Binder replacements against an HTH cro/C1-type domain-containing protein

The target is an HTH cro/C1-type domain-containing protein.

Target sequence: MTPFGLKIRELRQNRNISQKKMANDIGVSPAYLSALEHGKKGQPSFVMVQRIITYFNIIWDEADELINLAGRSHPRVVIDTSGLSSEATLFANRLSKEINRLSKEEIIMLMHILNQSSMT

Starting binder sequence: MTKEQEAILLLQVFENLSKYLASGGKDPEATKEELKDFISMLISRMESFIKNYPEMEETNKKLEEKIKYLKEALKAL

In silico complex, binder last:
Amino acid sequence: MTPFGLKIRELRQNRNISQKKMANDIGVSPAYLSALEHGKKGQPSFVMVQRIITYFNIIWDEADELINLAGRSHPRVVIDTSGLSSEATLFANRLSKEINRLSKEEIIMLMHILNQSSMT
Amino acid sequence: MTKEQEAILLLQVFENLSKYLASGGKDPEATKEELKDFISMLISRMESFIKNYPEMEETNKKLEEKIKYLKEALKAL
Repeated sequence: MTPFGLKIRELRQNRNISQKKMANDIGVSPAYLSALEHGKKGQPSFVMVQRIITYFNIIWDEADELINLAGRSHPRVVIDTSGLSSEATLFANRLSKEINRLSKEEIIMLMHILNQSSMT
Repeated sequence: MTKEQEAILLLQVFENLSKYLASGGKDPEATKEELKDFISMLISRMESFIKNYPEMEETNKKLEEKIKYLKEALKAL
């Protein structure tokens, strides 16, 4: 389950819209929409995100949130460390190998560190 | 949804599309067919807004300029 898929399901359910109806309205199969909500698809295309924003009439901060969630819901992430420090390269490579062993609590701790860095 | 909120939606979606196209249209990539269909839908919604809300003169002037841009972009695809 991806954060994007969860958000789409929430938006749809809060408006009492079935998957079948939404799929028909935005021009995708019900199977595609089900897979999108369950996080079985990779990062959605730019167009798909804008179709969903338009479908749900989402504006301002909520639209930005949905775009951001779509960008963070790619199940395969590439970290290019060319031009970065040796410490950054080592960290990225180690994270790639060890991320599946991190607990939920450890991931939350790492996210707090990243949030602190973006506030500077 | 109010007419003011719909205007915000249409202009917001246009701005996102404009930035996407200016960046080369690859993050994340959409097919030409997806993009053509979306541009056509956006034009249609903008045209409907103008017909439904002729009193929103300043907004409608902006939308007409955006429609012209979108039609040219559609032809270029």

Nothing here is measured; every structure and every effect on binding is a prediction.

Mutant 1. Computationally, the binder carrying I8M, L9I and L35R binds less well than the parent sequence, with no reliable placement on the target. In the parent, first-helix I8 and L9 cover target I59 and its neighbors, while L35 grazes target V47. Reshaped packing or the new charge could be responsible.

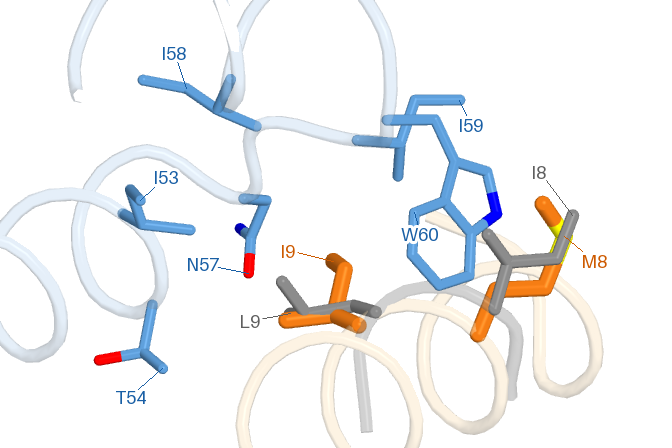
L9I and I8M beside target N57, I59 and W60, with old side chains gray, new ones orange and target residues blue. The close-ups each come from a single predicted structure, whose polar contacts are dashed; the text counts only contacts that most of the models share.

Mutant 2. Bearing F38R, the binder is predicted to bind much less strongly, and its position becomes uncertain. F38, on the second helix, lies against target V47, Q50 and R51. Arginine probably fails because it trades a flat, nonpolar ring for positive charge beside R51.

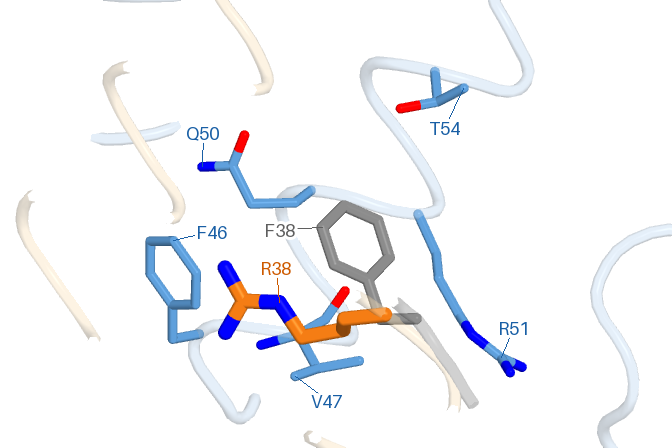
F38R overlaid on the parent pose, near target V47, Q50 and R51.

Mutant 3. Judged against the parent sequence, I8V, E29D and R45A confer diminished predicted binding and leave no dependable pose. The replacements shorten side chains that meet target I59 and W60, S45, and T54, respectively. Lost reach is plausible, but their effects cannot be separated.

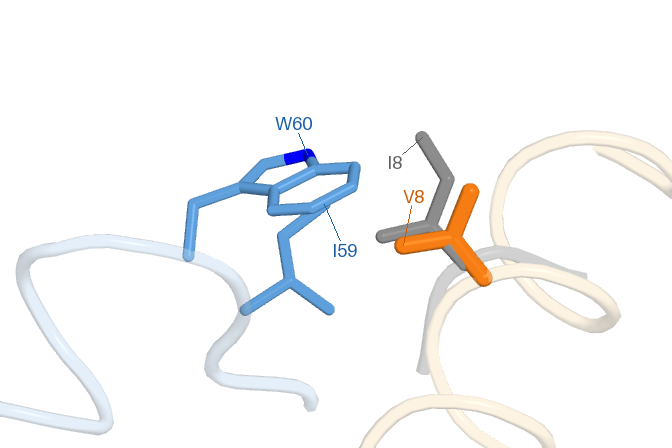
I8V beside target I59 and W60.

Mutant 4. It seems that L9Q, E34D and F38L together are very unfavorable to modelled binding. No trustworthy complex emerges. Glutamine puts a polar group where L9 meets target I59, aspartate may fall short of E34's hydrogen bond to target S45, and leucine removes the ring over target V47.

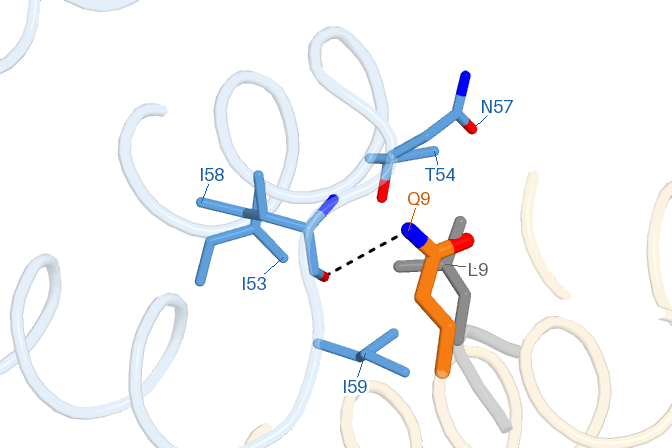
L9Q near target T54, N57 and I59.

Mutant 5. Q5E renders the binder no more or less sticky in the prediction, and is not kept. Either side chain rests on target I59, suggesting that the shared carbon stem makes the contact. Binder L9 gains packing on target T54, and binder R45 a hydrogen bond to target N57, without evident benefit.

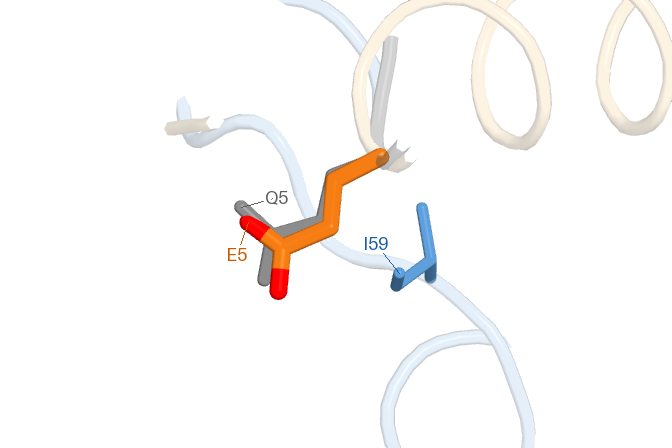
Q5E beside target I59.

Mutant 6. The binder carrying L9F, P28G and E34D computes far less favorably than the parent sequence and cannot be placed reliably. Phenylalanine may crowd target N57 and I59, while glycine could loosen the binder loop where P28 meets target Q43, S45 and F46. E34 is also shortened, so blame remains unassigned.

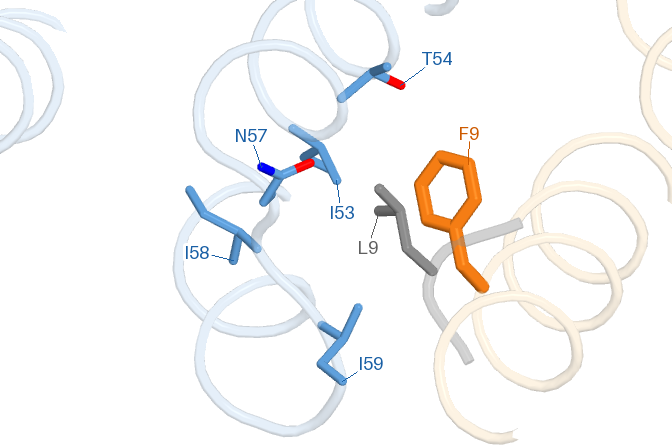
L9F near target N57, I58 and I59.

Mutant 7. Bearing L9I, E29P and E34A, the binder is expected to bind less strongly, again without a settled pose. Isoleucine moves the side-chain branch beside target I59, proline constrains the binder loop, and alanine cannot hydrogen-bond to target S45. L9I is shared with mutant 1, which is suggestive but inconclusive.

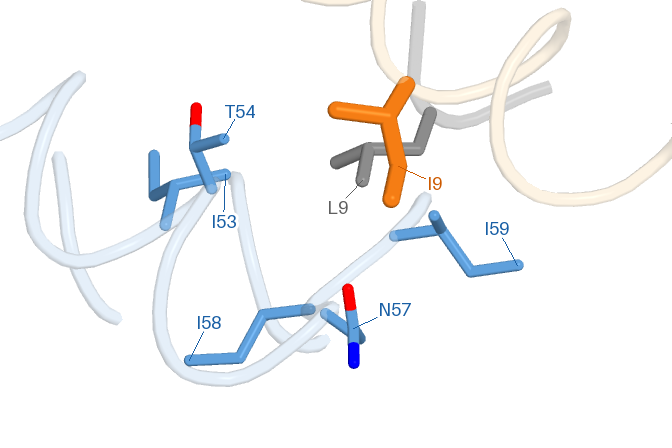
L9I near target I53, N57 and I59.

Mutant 8. Judged against the parent sequence, L17I, P28L and F38Y confer essentially no change in predicted binding, and are set aside. I17 still meets target F46, and L28 exchanges target S45 for A70. Y38 preserves the ring's packing and hydrogen-bonds to target T54, while binder M41 and R45 lose that residue. Gains and losses may cancel.

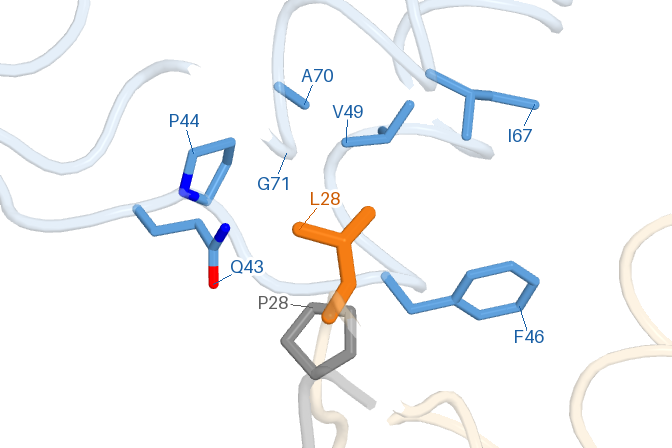
P28L near target Q43, F46 and A70.

Mutant 9. Q12E appears favorable to computed binding and enters the parent sequence. On the first helix, Q12 packs on target I59 and hydrogen-bonds to the backbone of I58 and W60; E12 keeps only the W60 bond. A carboxylate may be the stronger acceptor for a backbone NH. Binder R45 also bonds to target N57, although that brought no gain in mutant 5.

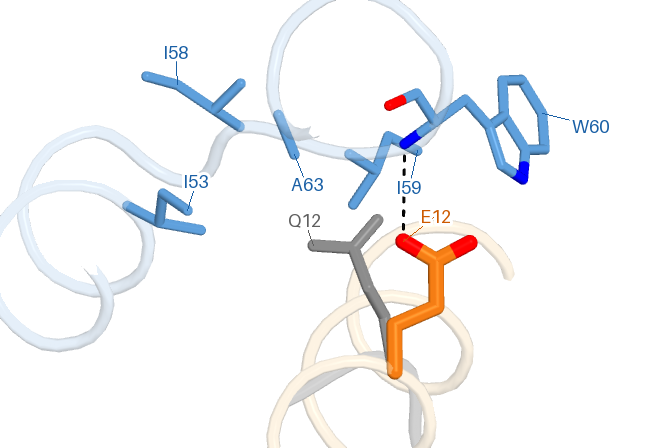
Q12E beside target I58, I59 and W60.

Mutant 10. R45T makes the modelled binder far less sticky, and its placement is no longer credible. Binder R45 reaches from the second helix to pack on target T54 and hydrogen-bond to that residue's backbone and to N57. Threonine is presumably too short to bridge them.

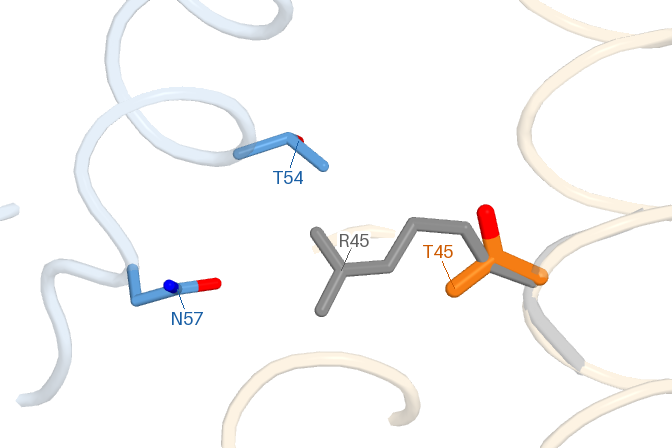
R45T superposed on the parent pose, near target T54 and N57.

Mutant 11. Computationally, the binder carrying E29T, A30V and E34P binds comparably to the parent sequence, which stays. T29 still brushes target S45, and V30 keeps target V47. P34 gives up the hydrogen bond to S45 and only skims V47, while binder P28 loses contacts too. That bond therefore looks dispensable.

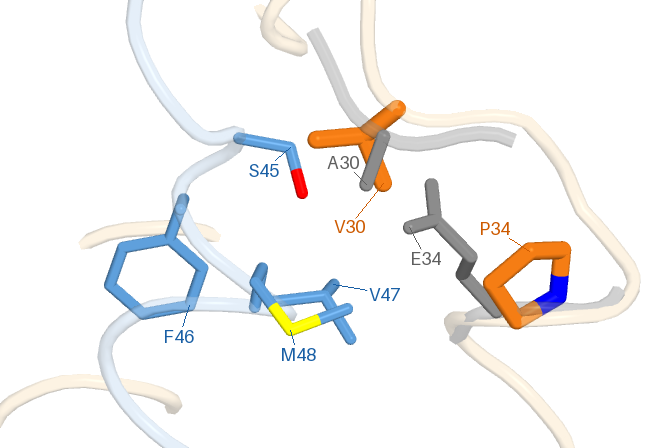
E34P and A30V near target S45, F46 and V47.

Mutant 12. With I8L, P28V and A30Q, the binder is predicted to bind less strongly. L8 keeps target W60 but loses I59. Neither V28 nor Q30 holds a lasting contact, whereas the parent loop spans target Q43, S45, F46 and V47, with a backbone hydrogen bond to F46. The loop's disengagement probably contributes.

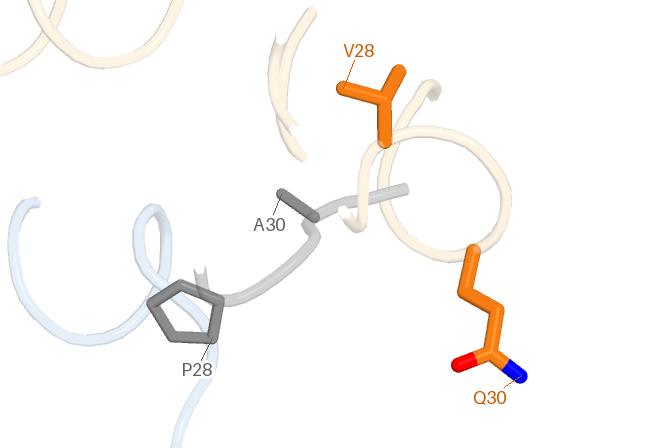
P28V and A30Q, with the old binder overlaid on the new pose and no target residue close enough to draw.

Mutant 13. Relative to the parent sequence, P28Y, L35F and F38L confer weaker modelled binding. F35 retains target V47, and L38 retains target V47, Q50 and R51. Y28, however, keeps none of proline's contacts. The loop is the likeliest suspect, though leucine may also pack less fully than F38.

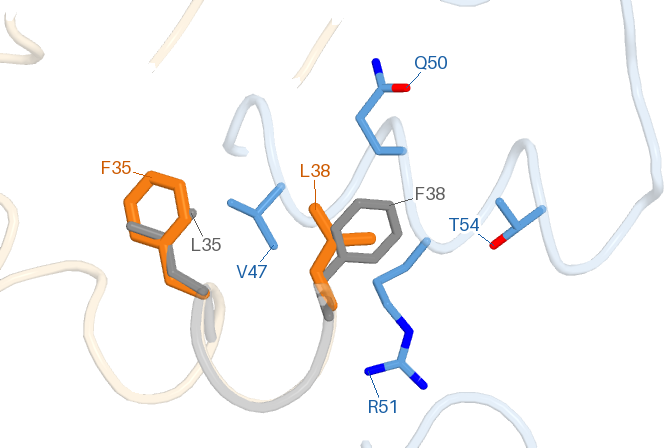
F38L and L35F near target V47, Q50 and R51.

Mutant 14. It seems that L9I, F38D and R45Q are strongly unfavorable to predicted binding, leaving no convincing complex. Besides altering the leucine on target I59, they replace two side chains already shown to be sensitive. Aspartate might complement target R51 but offers little to V47, and glutamine lacks arginine's reach toward target T54 and N57.

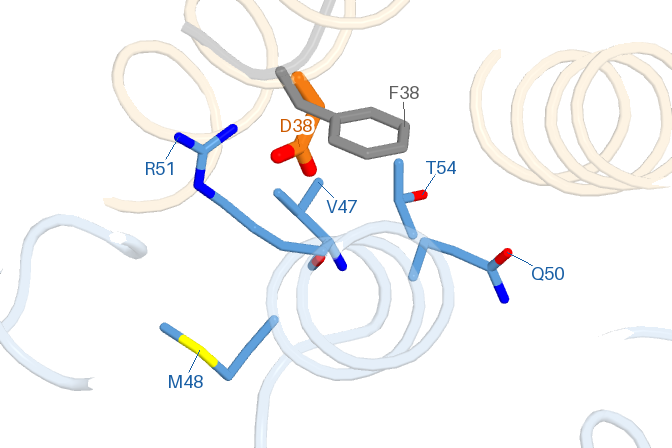
F38D laid over the parent pose, near target V47, Q50 and R51.

Mutant 15. N16R, P28M and A30S render the binder much stickier in the prediction, and all join the parent sequence. R16 keeps target F46 and the hydrogen bond to Q50, while extending to I67. M28 adds target P44 to proline's contacts. S30 still packs on target V47, and now hydrogen-bonds to the backbone of F46 and V47. Binder M41 loses target T54. Each replacement adds something, so none can claim the gain alone.

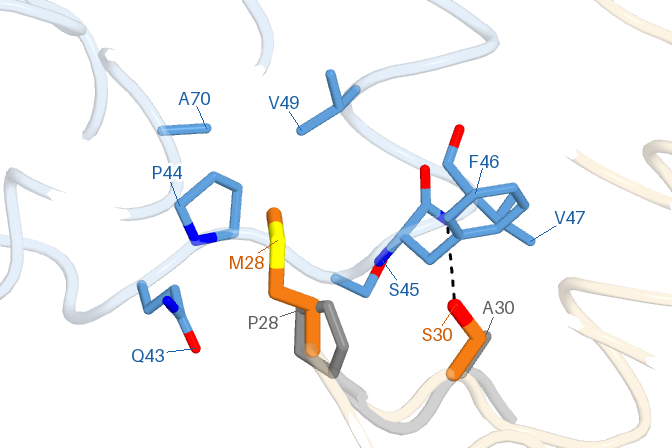
P28M and A30S along target Q43, P44, S45, F46 and V47.

Mutant 16. The binder carrying E12Y, V13T and L17W computes far less favorably than the parent sequence. Y12 hydrogen-bonds to target D64, abandoning both the W60 backbone and glutamate's packing on I59 and W60. T13 only grazes target T54, W17 keeps target F46, and binder F38 loses target R51. Losing the backbone bond is a plausible cause.

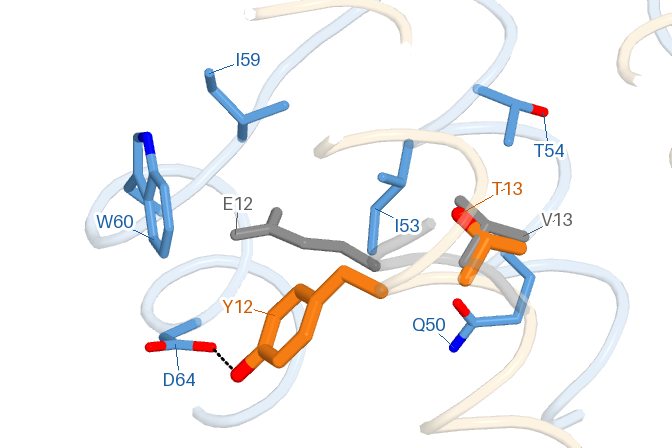
E12Y and V13T near target T54, I59, W60 and D64.

Mutant 17. Bearing L9Q, E12M and M28L, the binder is expected to bind much less strongly. Q9 loses target N57. M12 packs on target I59 and W60 but cannot replace the backbone bond. L28 gains target A70 while losing P44, S45 and its backbone bond to F46. Since L28 is tolerated in mutant 8, suspicion leans toward the first helix.

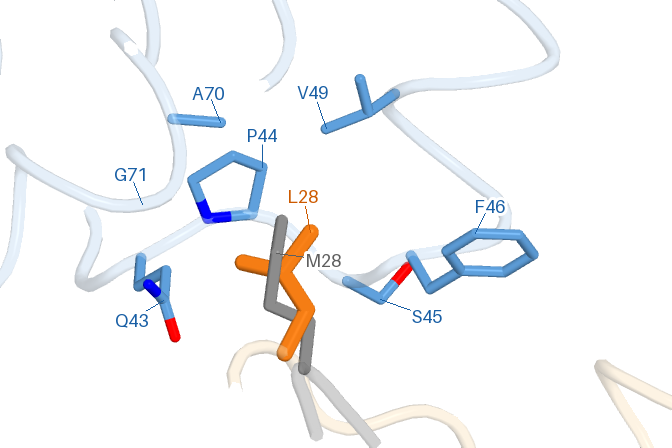
M28L near target Q43, P44, F46 and A70.

Mutant 18. Judged against the parent sequence, M1Q, V13T and E34A confer improved predicted binding and are kept. Q1 adds a hydrogen bond to its packing on target N57, and T13 retains target T54. A34 keeps target V47 without the S45 bond, echoing mutant 11. The N57 bond may help, but is not isolated.

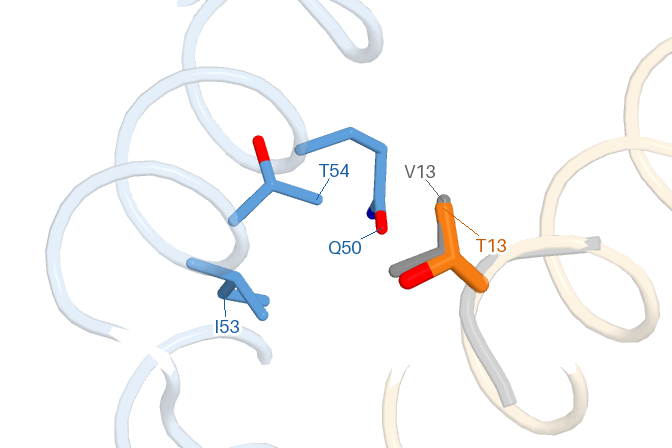
V13T near target Q50, I53 and T54.

Mutant 18 is the best design overall, predicted to bind far better than the start. It carries M1Q, Q12E, V13T, N16R, P28M, A30S and E34A.

Final binder sequence: QTKEQEAILLLETFERLSKYLASGGKDMESTKEALKDFISMLISRMESFIKNYPEMEETNKKLEEKIKYLKEALKAL

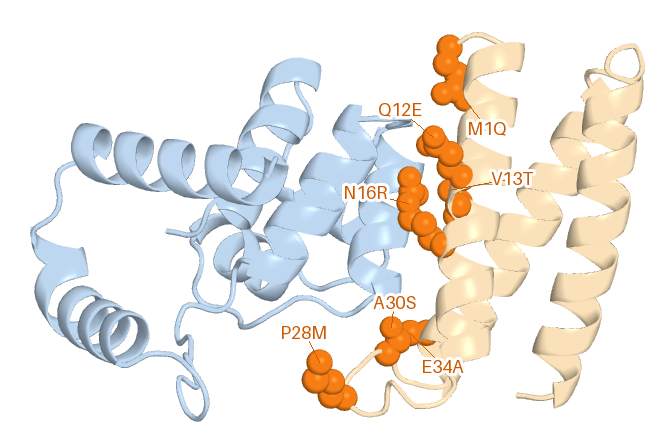
The final complex, with the target pale blue, the binder pale orange and the replaced side chains as orange spheres.

The predictions favor nonpolar cover for the target's exposed hydrophobic residues, anchored by hydrogen bonds to its backbone. Binder I8 and L9 cover the patch around target I59 and W60, L17 and Y20 meet target F46, and F38 lies across target V47, Q50, R51 and T54. Position 38 seems to prefer an uncharged ring, with tyrosine tolerated.

The best-supported polar choices, each tested by a single replacement, are glutamate at binder position 12 for the target W60 backbone and arginine at 45 for target T54 and N57. Binder R16 at target Q50, the small S30 at the target V47 backbone and Q1 at target N57 are favored only as members of groups. So is M28, whose contacts do not persist in the final complex. Binder positions 5 and 34 appear more permissive.

The models argue against charge at binder position 38, shortening R45, or giving up E12's carboxylate for bulk. More tentatively, they discourage replacing I8 or L9, or pulling the binder loop away from target F46 and V47.